# Side-chain swaps in a nanobody against a HIT domain protein

The target was a bacterial HIT domain-containing protein.

Target sequence: MQNVIYKDRDIYIEKQESQIPWLKIFTTEPYKELGDLPKELRVRLWDIYDIVESEMKSYYKPTKINMASFANIVSRVHIHVMARFEDDSHYPNPMWGEKLREATIELPDDKEFFERLVKALNS

Starting nanobody, numbered sequentially along the chain: QVQLVEYGGGSVQAGGYLRLSCVASGSDLSNYNMGWYRQAPGKERELVASIFPGGFAEYADSVKGRFTISRDNAKNTVYLQMNSLKPEDTAVYYCAASLLVSGPPDYWGQGTQVTVSS

Predicted starting complex, target first:
């Protein structure tokens, strides 16, 4: 709900507060499982993921992009997309795993990133 | 210097209609969420309608079916068509632009008065 960056009929994207760049892509209508998505929505969701991954890579230049779908707590389909750095707090562990270090990651302005991302999503 | 200027306010009888427009200058706001807010005397400013860059629109329950928000990105302009107006719709209407959907808008217009008489 908070920090929604982009929304259309099919999907919306939230910012997750974190030391790393972290977005969540939700289907606008709730679905329990990825397999429950209509075929056209499933294709759209992957197209959106591709754009988010590409924009995160070009802007933040991370070591790796992580993608995950759990939905145990917020029980509706959403995809996490995270820009990971070798010196982030958890690397190489997933962000849900054991924290390995105290870290502060110097990142460029996220408002500029959001403007680029929304432009790409609308093109 | 981004500026938002509202047009189209005025006085109408209940059951009438008005069309508001909001013209943006100083930057292309095609990628922004655009919204209309209103503030009646003695009340807090409330969201009436919003429209996302892709054209998806959301409405307050009090105006659903009566108001329609739309945008023309080529003119950097957003519209609010207000039909079946009620005295309760009397307020100053403000245009707003936000990069993030939630949270406070980045830019506000100066507002335009809409008065609906019974």
């Amino acid at each position: 709900m908070q920090n929604v960056i982009y929304k259309d009929r099919d999907i919306y994207i939230e910012k997750q507060e974190s030391q790393i760049p972290w977005l969540k892509i939700f289907t606008t209508e709730p679905y329990k499982e990825l397999g429950d998505l209509p075929k056209e929505l499933r294709v759209r969701l992957w197209d959106i993921y591709d754009i988010v991954e590409s924009e995160m890579k070009s802007y933040y230049k991370p070591t790796k992009i992580n993608m995950a779908s759990f939905a145990n707590i917020v029980s509706r389909v959403h995809i996490h997309v995270m820009a990971r750095f070798e010196d982030d707090s958890h690397y190489p562990n997933p962000m849900w795993g054991e924290k390995l270090r105290e870290a502060t990651i110097e990142l460029p302005d996220d408002k500029e990133f959001f403007e680029r991302l929304v432009k790409a999503l609308n093109s | 210097q981004v500026q938002l200027v509202e047009y189209g306010g005025g006085s109408v009888q209940a059951g009438g209609y008005l069309r508001l427009s909001c013209v943006a200058s100083g930057s292309d706001l095609s990628n922004y969420n655009m919204g209309w807010y209103r503030q009646a005397p003695g009340k807090e400013r409330e969201l009436v309608a919003s429209i996302f860059p892709g054209g998806f629109a959301e409405y307050a329950d009090s105006v659903k079916g009566r108001f329609t928000i739309s945008r023309d990105n080529a003119k950097n302009t957003v519209y609010l068509q207000m039909n079946s107006l009620k005295p309760e719709d009397t307020a100053v209407y403000y245009c707003a632009a936000s990069l993030l959907v939630s949270g406070p808008p980045d830019y506000w217009g100066q507002g335009t008065q809409v008065t609906v008489s019974s």

All structures and outcomes here were computed by a predictive model, and none was tested experimentally.

## 1. Y32E/F52Q

The first candidate, Y32E/F52Q, ranked lower than the starting design, which remained the reference. Tyr32 in CDR1 had only grazed target Lys111 and Glu115, while Phe52 in CDR2 had rested against target Lys7. With both rings replaced by polar side chains, no reliable pose emerged, and neither swap could be singled out.

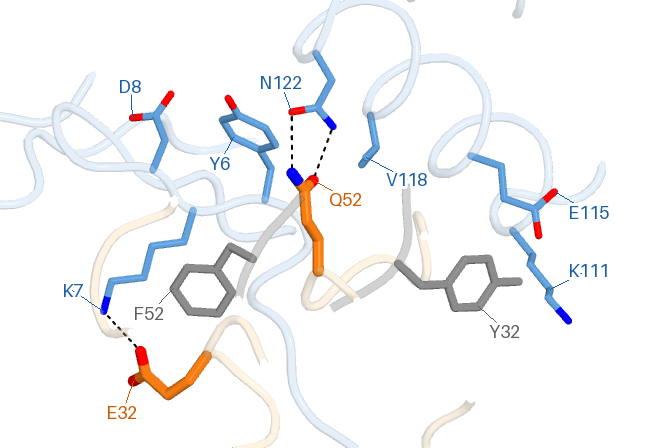
Y32E/F52Q near target Lys7, Lys111 and Glu115, with old side chains in gray, new ones in orange and target residues in blue. Throughout, dashed lines are the polar contacts of just the one model drawn; the text follows the consensus of the predictions, so the two can differ.

## 2. P53E

Predicted affinity was lower with P53E. Pro53 in CDR2 had lain against Val118 on a target helix. The glutamate version could not be placed with confidence, but a charge would plausibly be unwelcome beside that nonpolar side chain.

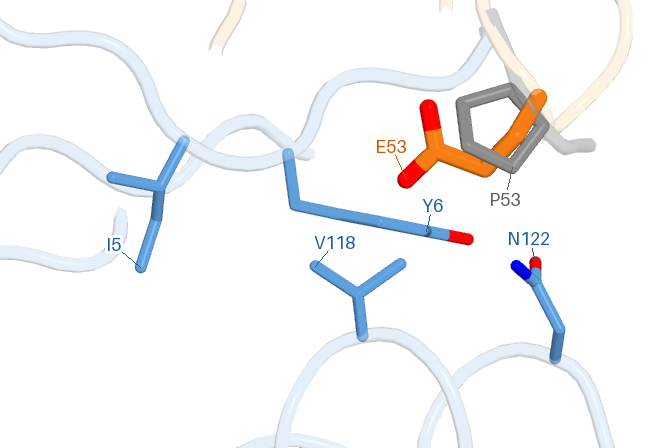
P53E with target Ile5, Tyr6, Val118 and Asn122.

## 3. F52Y

F52Y was superior by the score and became the reference. Tyr52 leaned on target Lys7 just as phenylalanine had. Either ring can cover the hydrocarbon stem of a lysine, and the contacts did not reveal why the added hydroxyl helped.

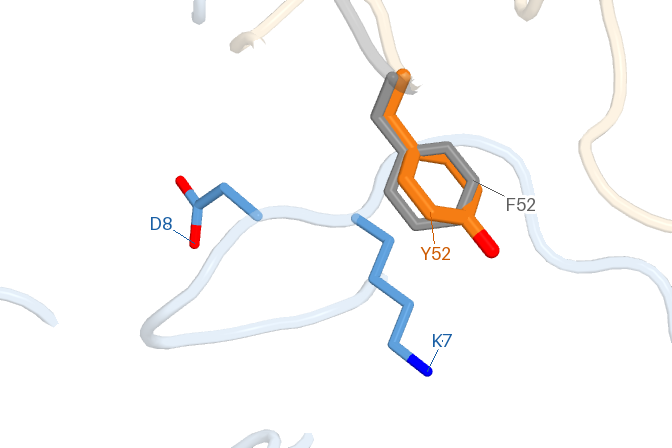
F52Y with target Lys7 and Asp8.

## 4. Y52K

With Y52K, predicted affinity was far lower. The ring against target Lys7 was gone, and the model found no trustworthy arrangement of the complex. A flexible, positive side chain probably made a poor neighbour for another lysine, so Tyr52 stayed.

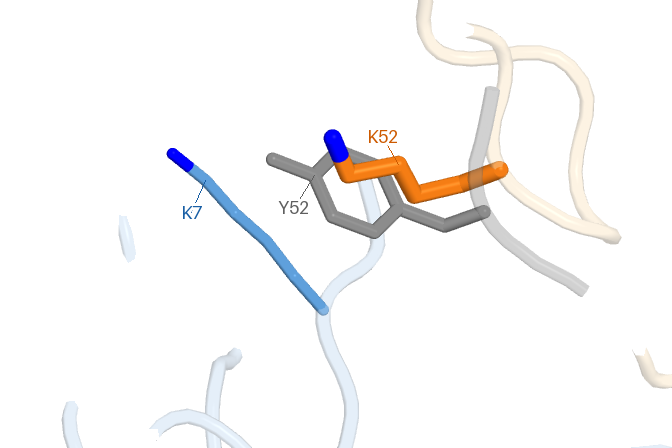
Y52K with target Lys7.

## 5. N31Y/G103S

N31Y/G103S ranked higher, and both swaps entered the reference. Asn31 in CDR1 had touched target Val118 and Lys119 and hydrogen-bonded to Asn122. Tyr31 gave up that bond but spread across Glu115, Val118 and Lys119 on the helix. Position 103 in CDR3 made no consistent contact as either glycine or serine.

Elsewhere, binder Tyr52 reached target Val4 and binder Phe56 reached target Thr28, while binder Val101 lost its packing with Val4. Broader coverage of the helix may have helped, but neither swap was tested alone.

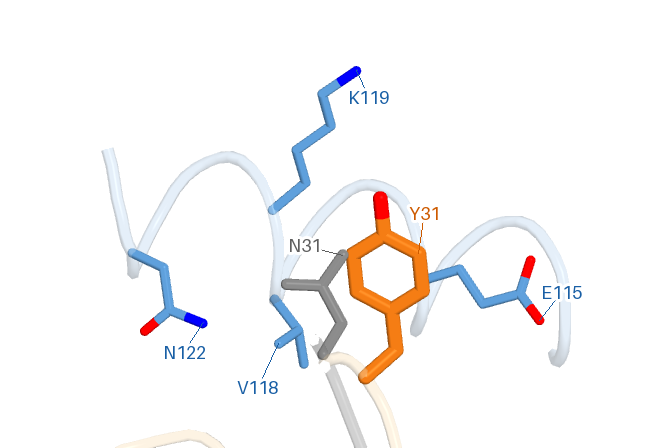
N31Y with target Glu115, Val118, Lys119 and Asn122.

## 6. P53A

P53A gave a much higher predicted affinity and was adopted as the reference. Proline had touched target Tyr6 and Val118, whereas alanine kept only Val118. The gains came elsewhere: binder Asn33 hydrogen-bonded to the backbone of target Ile5, and binder Val101 formed a main-chain bond with target Asn3 and regained its packing with Val4. Removing the rigid ring may have let the loops settle closer to the target's N-terminal strand.

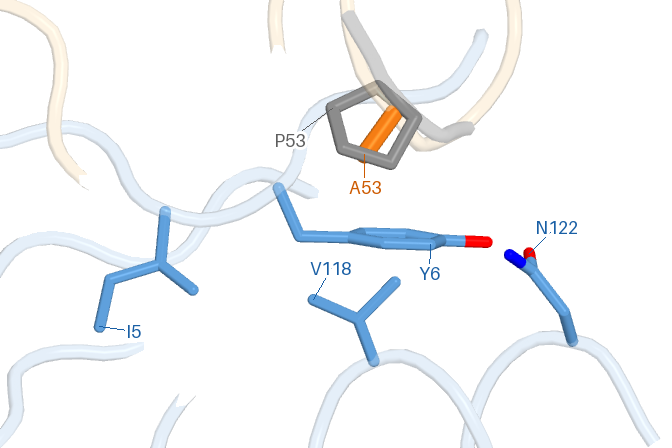
P53A with target Ile5, Tyr6, Val118 and Asn122.

## 7. Y31F

Y31F ranked about level with the reference, which kept its tyrosine. Tyr31 had been lying against target Glu115 and Lys119, and phenylalanine retained only Glu115. Neither the hydroxyl nor the Lys119 contact therefore seemed to matter much.

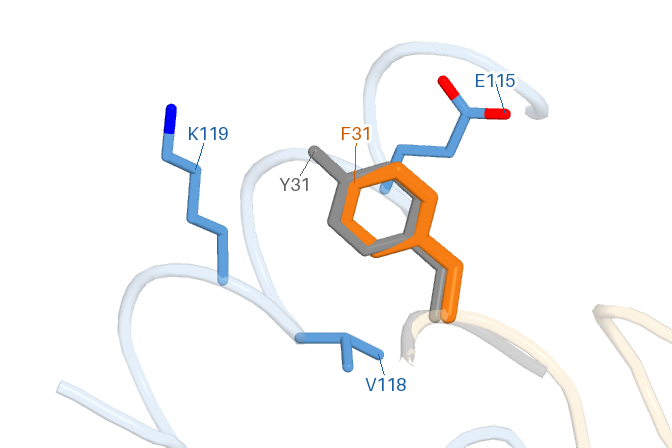
Y31F with target Glu115, Val118 and Lys119.

## 8. Y52E/L99P

The candidate Y52E/L99P was far inferior by the score. Tyr52 had covered target Val4 and Lys7, and Leu99 in CDR3 had lain along target Lys111 and Glu115. No dependable pose remained, although glutamate could in principle pair with Lys7. The loss of the ring, proline's constraint on the backbone, or both could have been responsible.

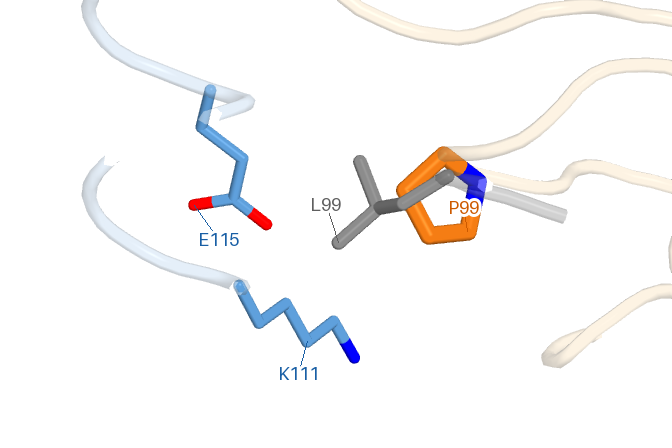
L99P with target Lys111 and Glu115.

## 9. G55I

G55I ranked lower. Position 55 in CDR2 only brushed target Lys7, before and after, so the larger side chain added no useful packing. Meanwhile binder Phe56 lost its main-chain hydrogen bond with Lys7, and binder Ser103 lost its backbone bond to target Gln2. A branched residue may have distorted a turn that glycine adopted easily.

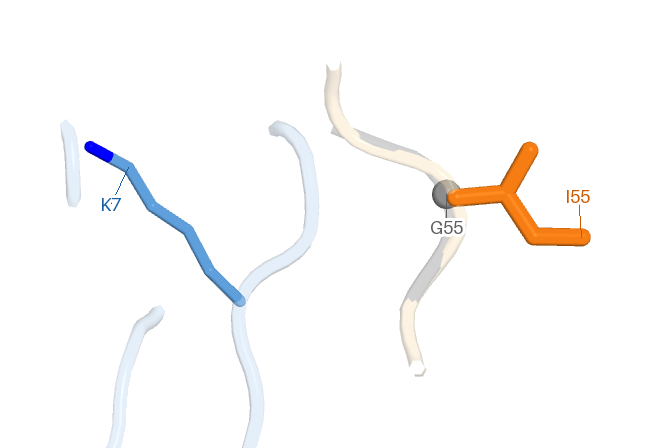
G55I with target Lys7.

## 10. Y31K/S103Q

Predicted affinity came out lower for Y31K/S103Q. Lys31 formed a salt bridge with target Glu115 but left Lys119. Gln103 lacked serine's backbone bond to target Gln2 and merely skimmed Asn3 and Glu17.

Binder Ser102 picked up contacts with Gln2 and Asn3, but binder Asn33 and Val101 lost bonds to the target backbone at Val4 and Asn3, respectively, and binder Ala53 left target Val118. The new contacts apparently did not repay these losses, whichever swap caused them.

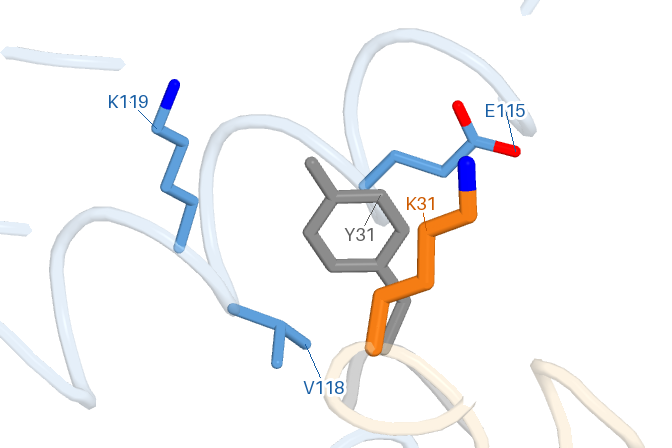
Y31K with target Glu115, Val118 and Lys119.

## 11. L100A

By the score, L100A was inferior to the reference. Leu100 in CDR3 had spanned target Asn3, Lys15 and Phe114, while alanine touched Ile5 and Phe114. Binder Tyr52 gained target Met1, but the Asn33 bond to Ile5, the Val101 bond to Asn3 and the Ala53 contact with Val118 all disappeared. Leucine's size probably suited this space between the target's strands and helix, helping to seat the other loops.

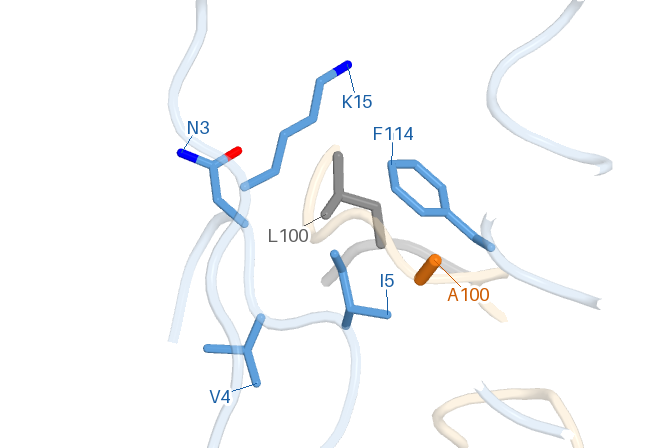
L100A with target Asn3, Val4, Ile5, Lys15 and Phe114.

## 12. F56W/L100W

F56W/L100W ranked far lower. Trp56 in CDR2 reproduced phenylalanine's contacts with target Lys7, Asp8, Arg9 and Thr28, including the main-chain bond. Trp100 kept target Asn3 and Phe114 but traded Lys15 for Val4 and Ile5.

Binder Asn33 and Gly54 lost their bonds to the target backbone at Ile5 and Lys7, respectively, and Ala53 came off Val118. The extra bulk may have propped the interface open, though the two tryptophans were not tested separately.

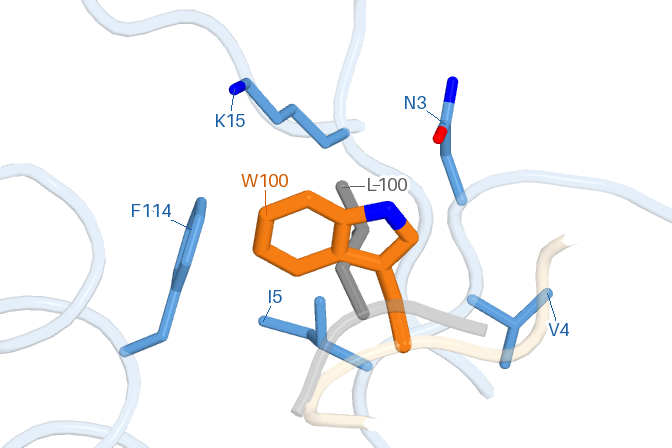
L100W with target Asn3, Val4, Ile5, Lys15 and Phe114.

## 13. Y32V/S102G

The pair Y32V/S102G had a lower predicted affinity. Tyr32 had made glancing contact with target Glu115, and valine made none that lasted. Position 102 in CDR3 stayed at the fringe of the target's N-terminus.

Although binder Ser103 gained a bond to target Asn3, Tyr31 left Glu115, Ala53 left Val118, and Asn33 lost its bond to Val4. One or both replaced residues may have supported the shape of the loops despite touching so little of the target.

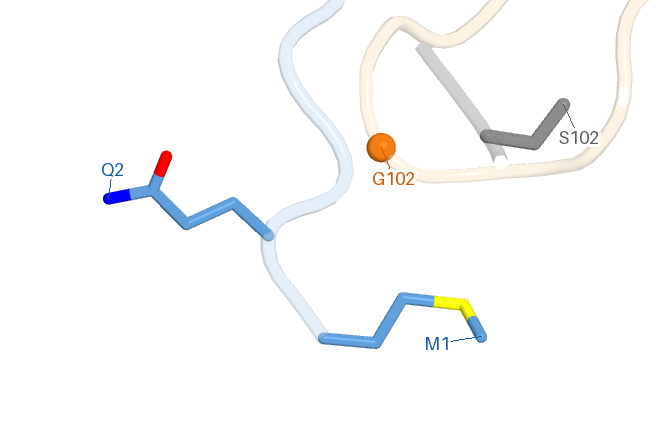
S102G with target Met1 and Gln2.

## 14. S30R/G54D

S30R/G54D was inferior by the score. Ser30 in CDR1 had lightly touched target Val118 and Asn122, and arginine found no stable partner. Gly54 in CDR2 had shared a main-chain bond with target Lys7. Asp54 instead formed a salt bridge and hydrogen bonds with target Arg9, while sitting close to the like-charged Asp8.

The pose shifted. Binder Tyr31 moved from target Glu115 to Asn122, Val101 gained contacts with target Ile5, and Asn33 lost both its bonds to the strand. Those lost bonds and the charge repulsion may have outweighed the gains.

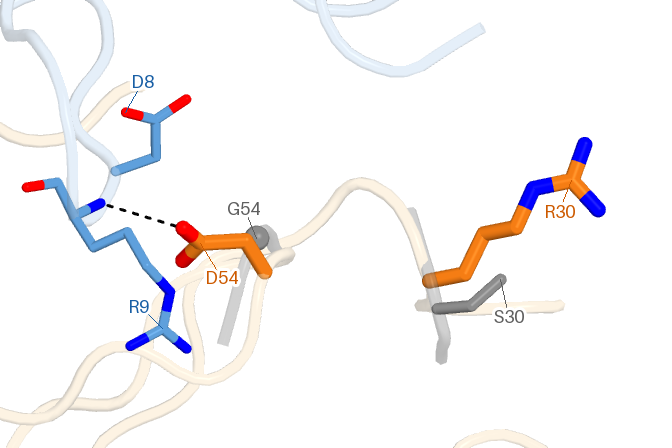
S30R/G54D with target Asp8 and Arg9, the old binder laid onto the new pose.

## 15. Y32R/G54A

For Y32R/G54A, predicted affinity was much lower. Arg32 turned a marginal contact with target Glu115 into a salt bridge, and binder Asp106 formed another with target Lys111. Ala54 met target Tyr6 but lacked glycine's main-chain bond with Lys7.

Binder Phe56 also lost its bond with Lys7, Asn33 lost its bond to Val4, and Ala53 left Val118. Both replacements of Gly54 thus coincided with disrupted backbone bonding, which suggested little room there, although each came with a second swap.

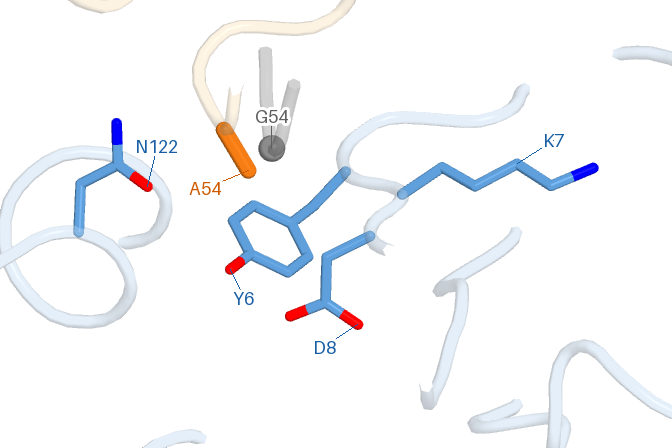
G54A with target Tyr6, Lys7, Asp8 and Asn122.

## 16. A53D

A53D ranked far below the reference. Aspartate kept target Val118 and added Tyr6, along with hydrogen bonds to the Lys7 backbone and Asn122. However, binder Asn33 and Phe56 lost their bonds to the target backbone at Ile5 and Lys7, and Tyr31 left Lys119. As with glutamate earlier, the likely problem was a charge in a tight, largely nonpolar site.

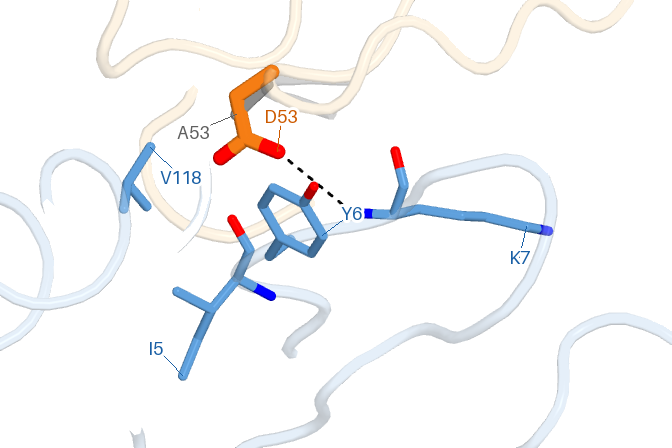
A53D with target Ile5, Tyr6, Lys7 and Val118.

## 17. N33L

N33L proved far inferior by the score. Asn33 in CDR1 had hydrogen-bonded to the backbone of target Val4 and Ile5. Leucine, similar in size but lacking the amide, made no lasting contact. Binder Val101 gained target Gln2 but lost its bond with Asn3, and Leu100 lost target Asn3 and Lys15. The amide thus appeared to anchor the strand and help position CDR3.

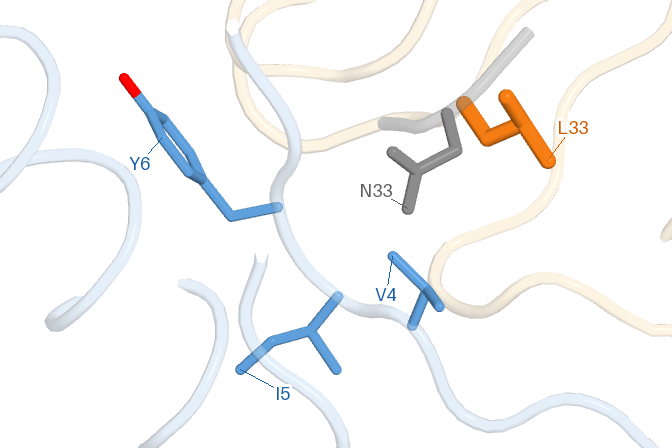
N33L with target Val4, Ile5 and Tyr6.

## What the predictions favored

The best design was candidate 6, carrying N31Y/F52Y/P53A/G103S. It ranked far higher than the start, and its interface was predicted with confidence.

Final sequence: QVQLVEYGGGSVQAGGYLRLSCVASGSDLSYYNMGWYRQAPGKERELVASIYAGGFAEYADSVKGRFTISRDNAKNTVYLQMNSLKPEDTAVYYCAASLLVSSPPDYWGQGTQVTVSS

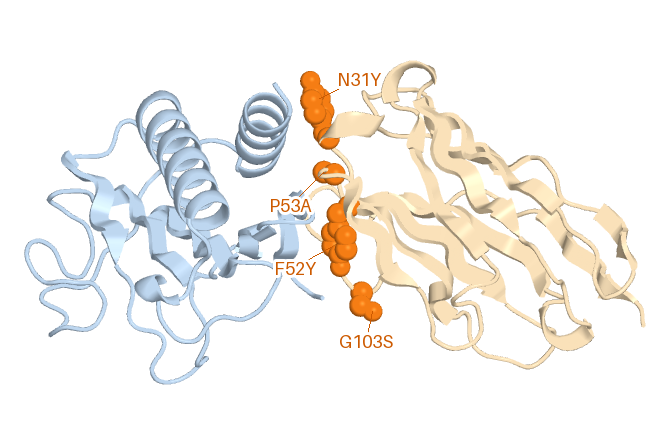
The whole final complex, with the target in pale blue, the binder in pale orange and side chains that differ from the start as orange spheres.

Above all, the predictions favored hydrogen bonds to the target's backbone from Asn3 to Lys7. The binder supplied these through the amide of Asn33 and the main chains of Gly54, Phe56 and Val101. Glycines at 54 and 55 seemed to preserve that fit.

Around these bonds, the binder did best with tyrosine at 52 against target Val4 and Lys7, a small alanine at 53 against Val118, and a medium-sized leucine at 100 against Asn3, Lys15 and Phe114. Either tyrosine or phenylalanine served at 31, beside target Glu115. Binder Leu99 along Lys111 and Glu115, Phe56 over the Asp8 and Arg9 loop, and the salt bridge from Glu58 to Lys7 completed the interface, though none was tested alone.

The changes to avoid were charge at binder positions 52 and 53, bulk in the CDR2 turn, shrinking Leu100, paired tryptophans at 56 and 100, and removal of the Asn33 amide. New salt bridges never raised predicted affinity in candidates that also lost bonds to the target's backbone.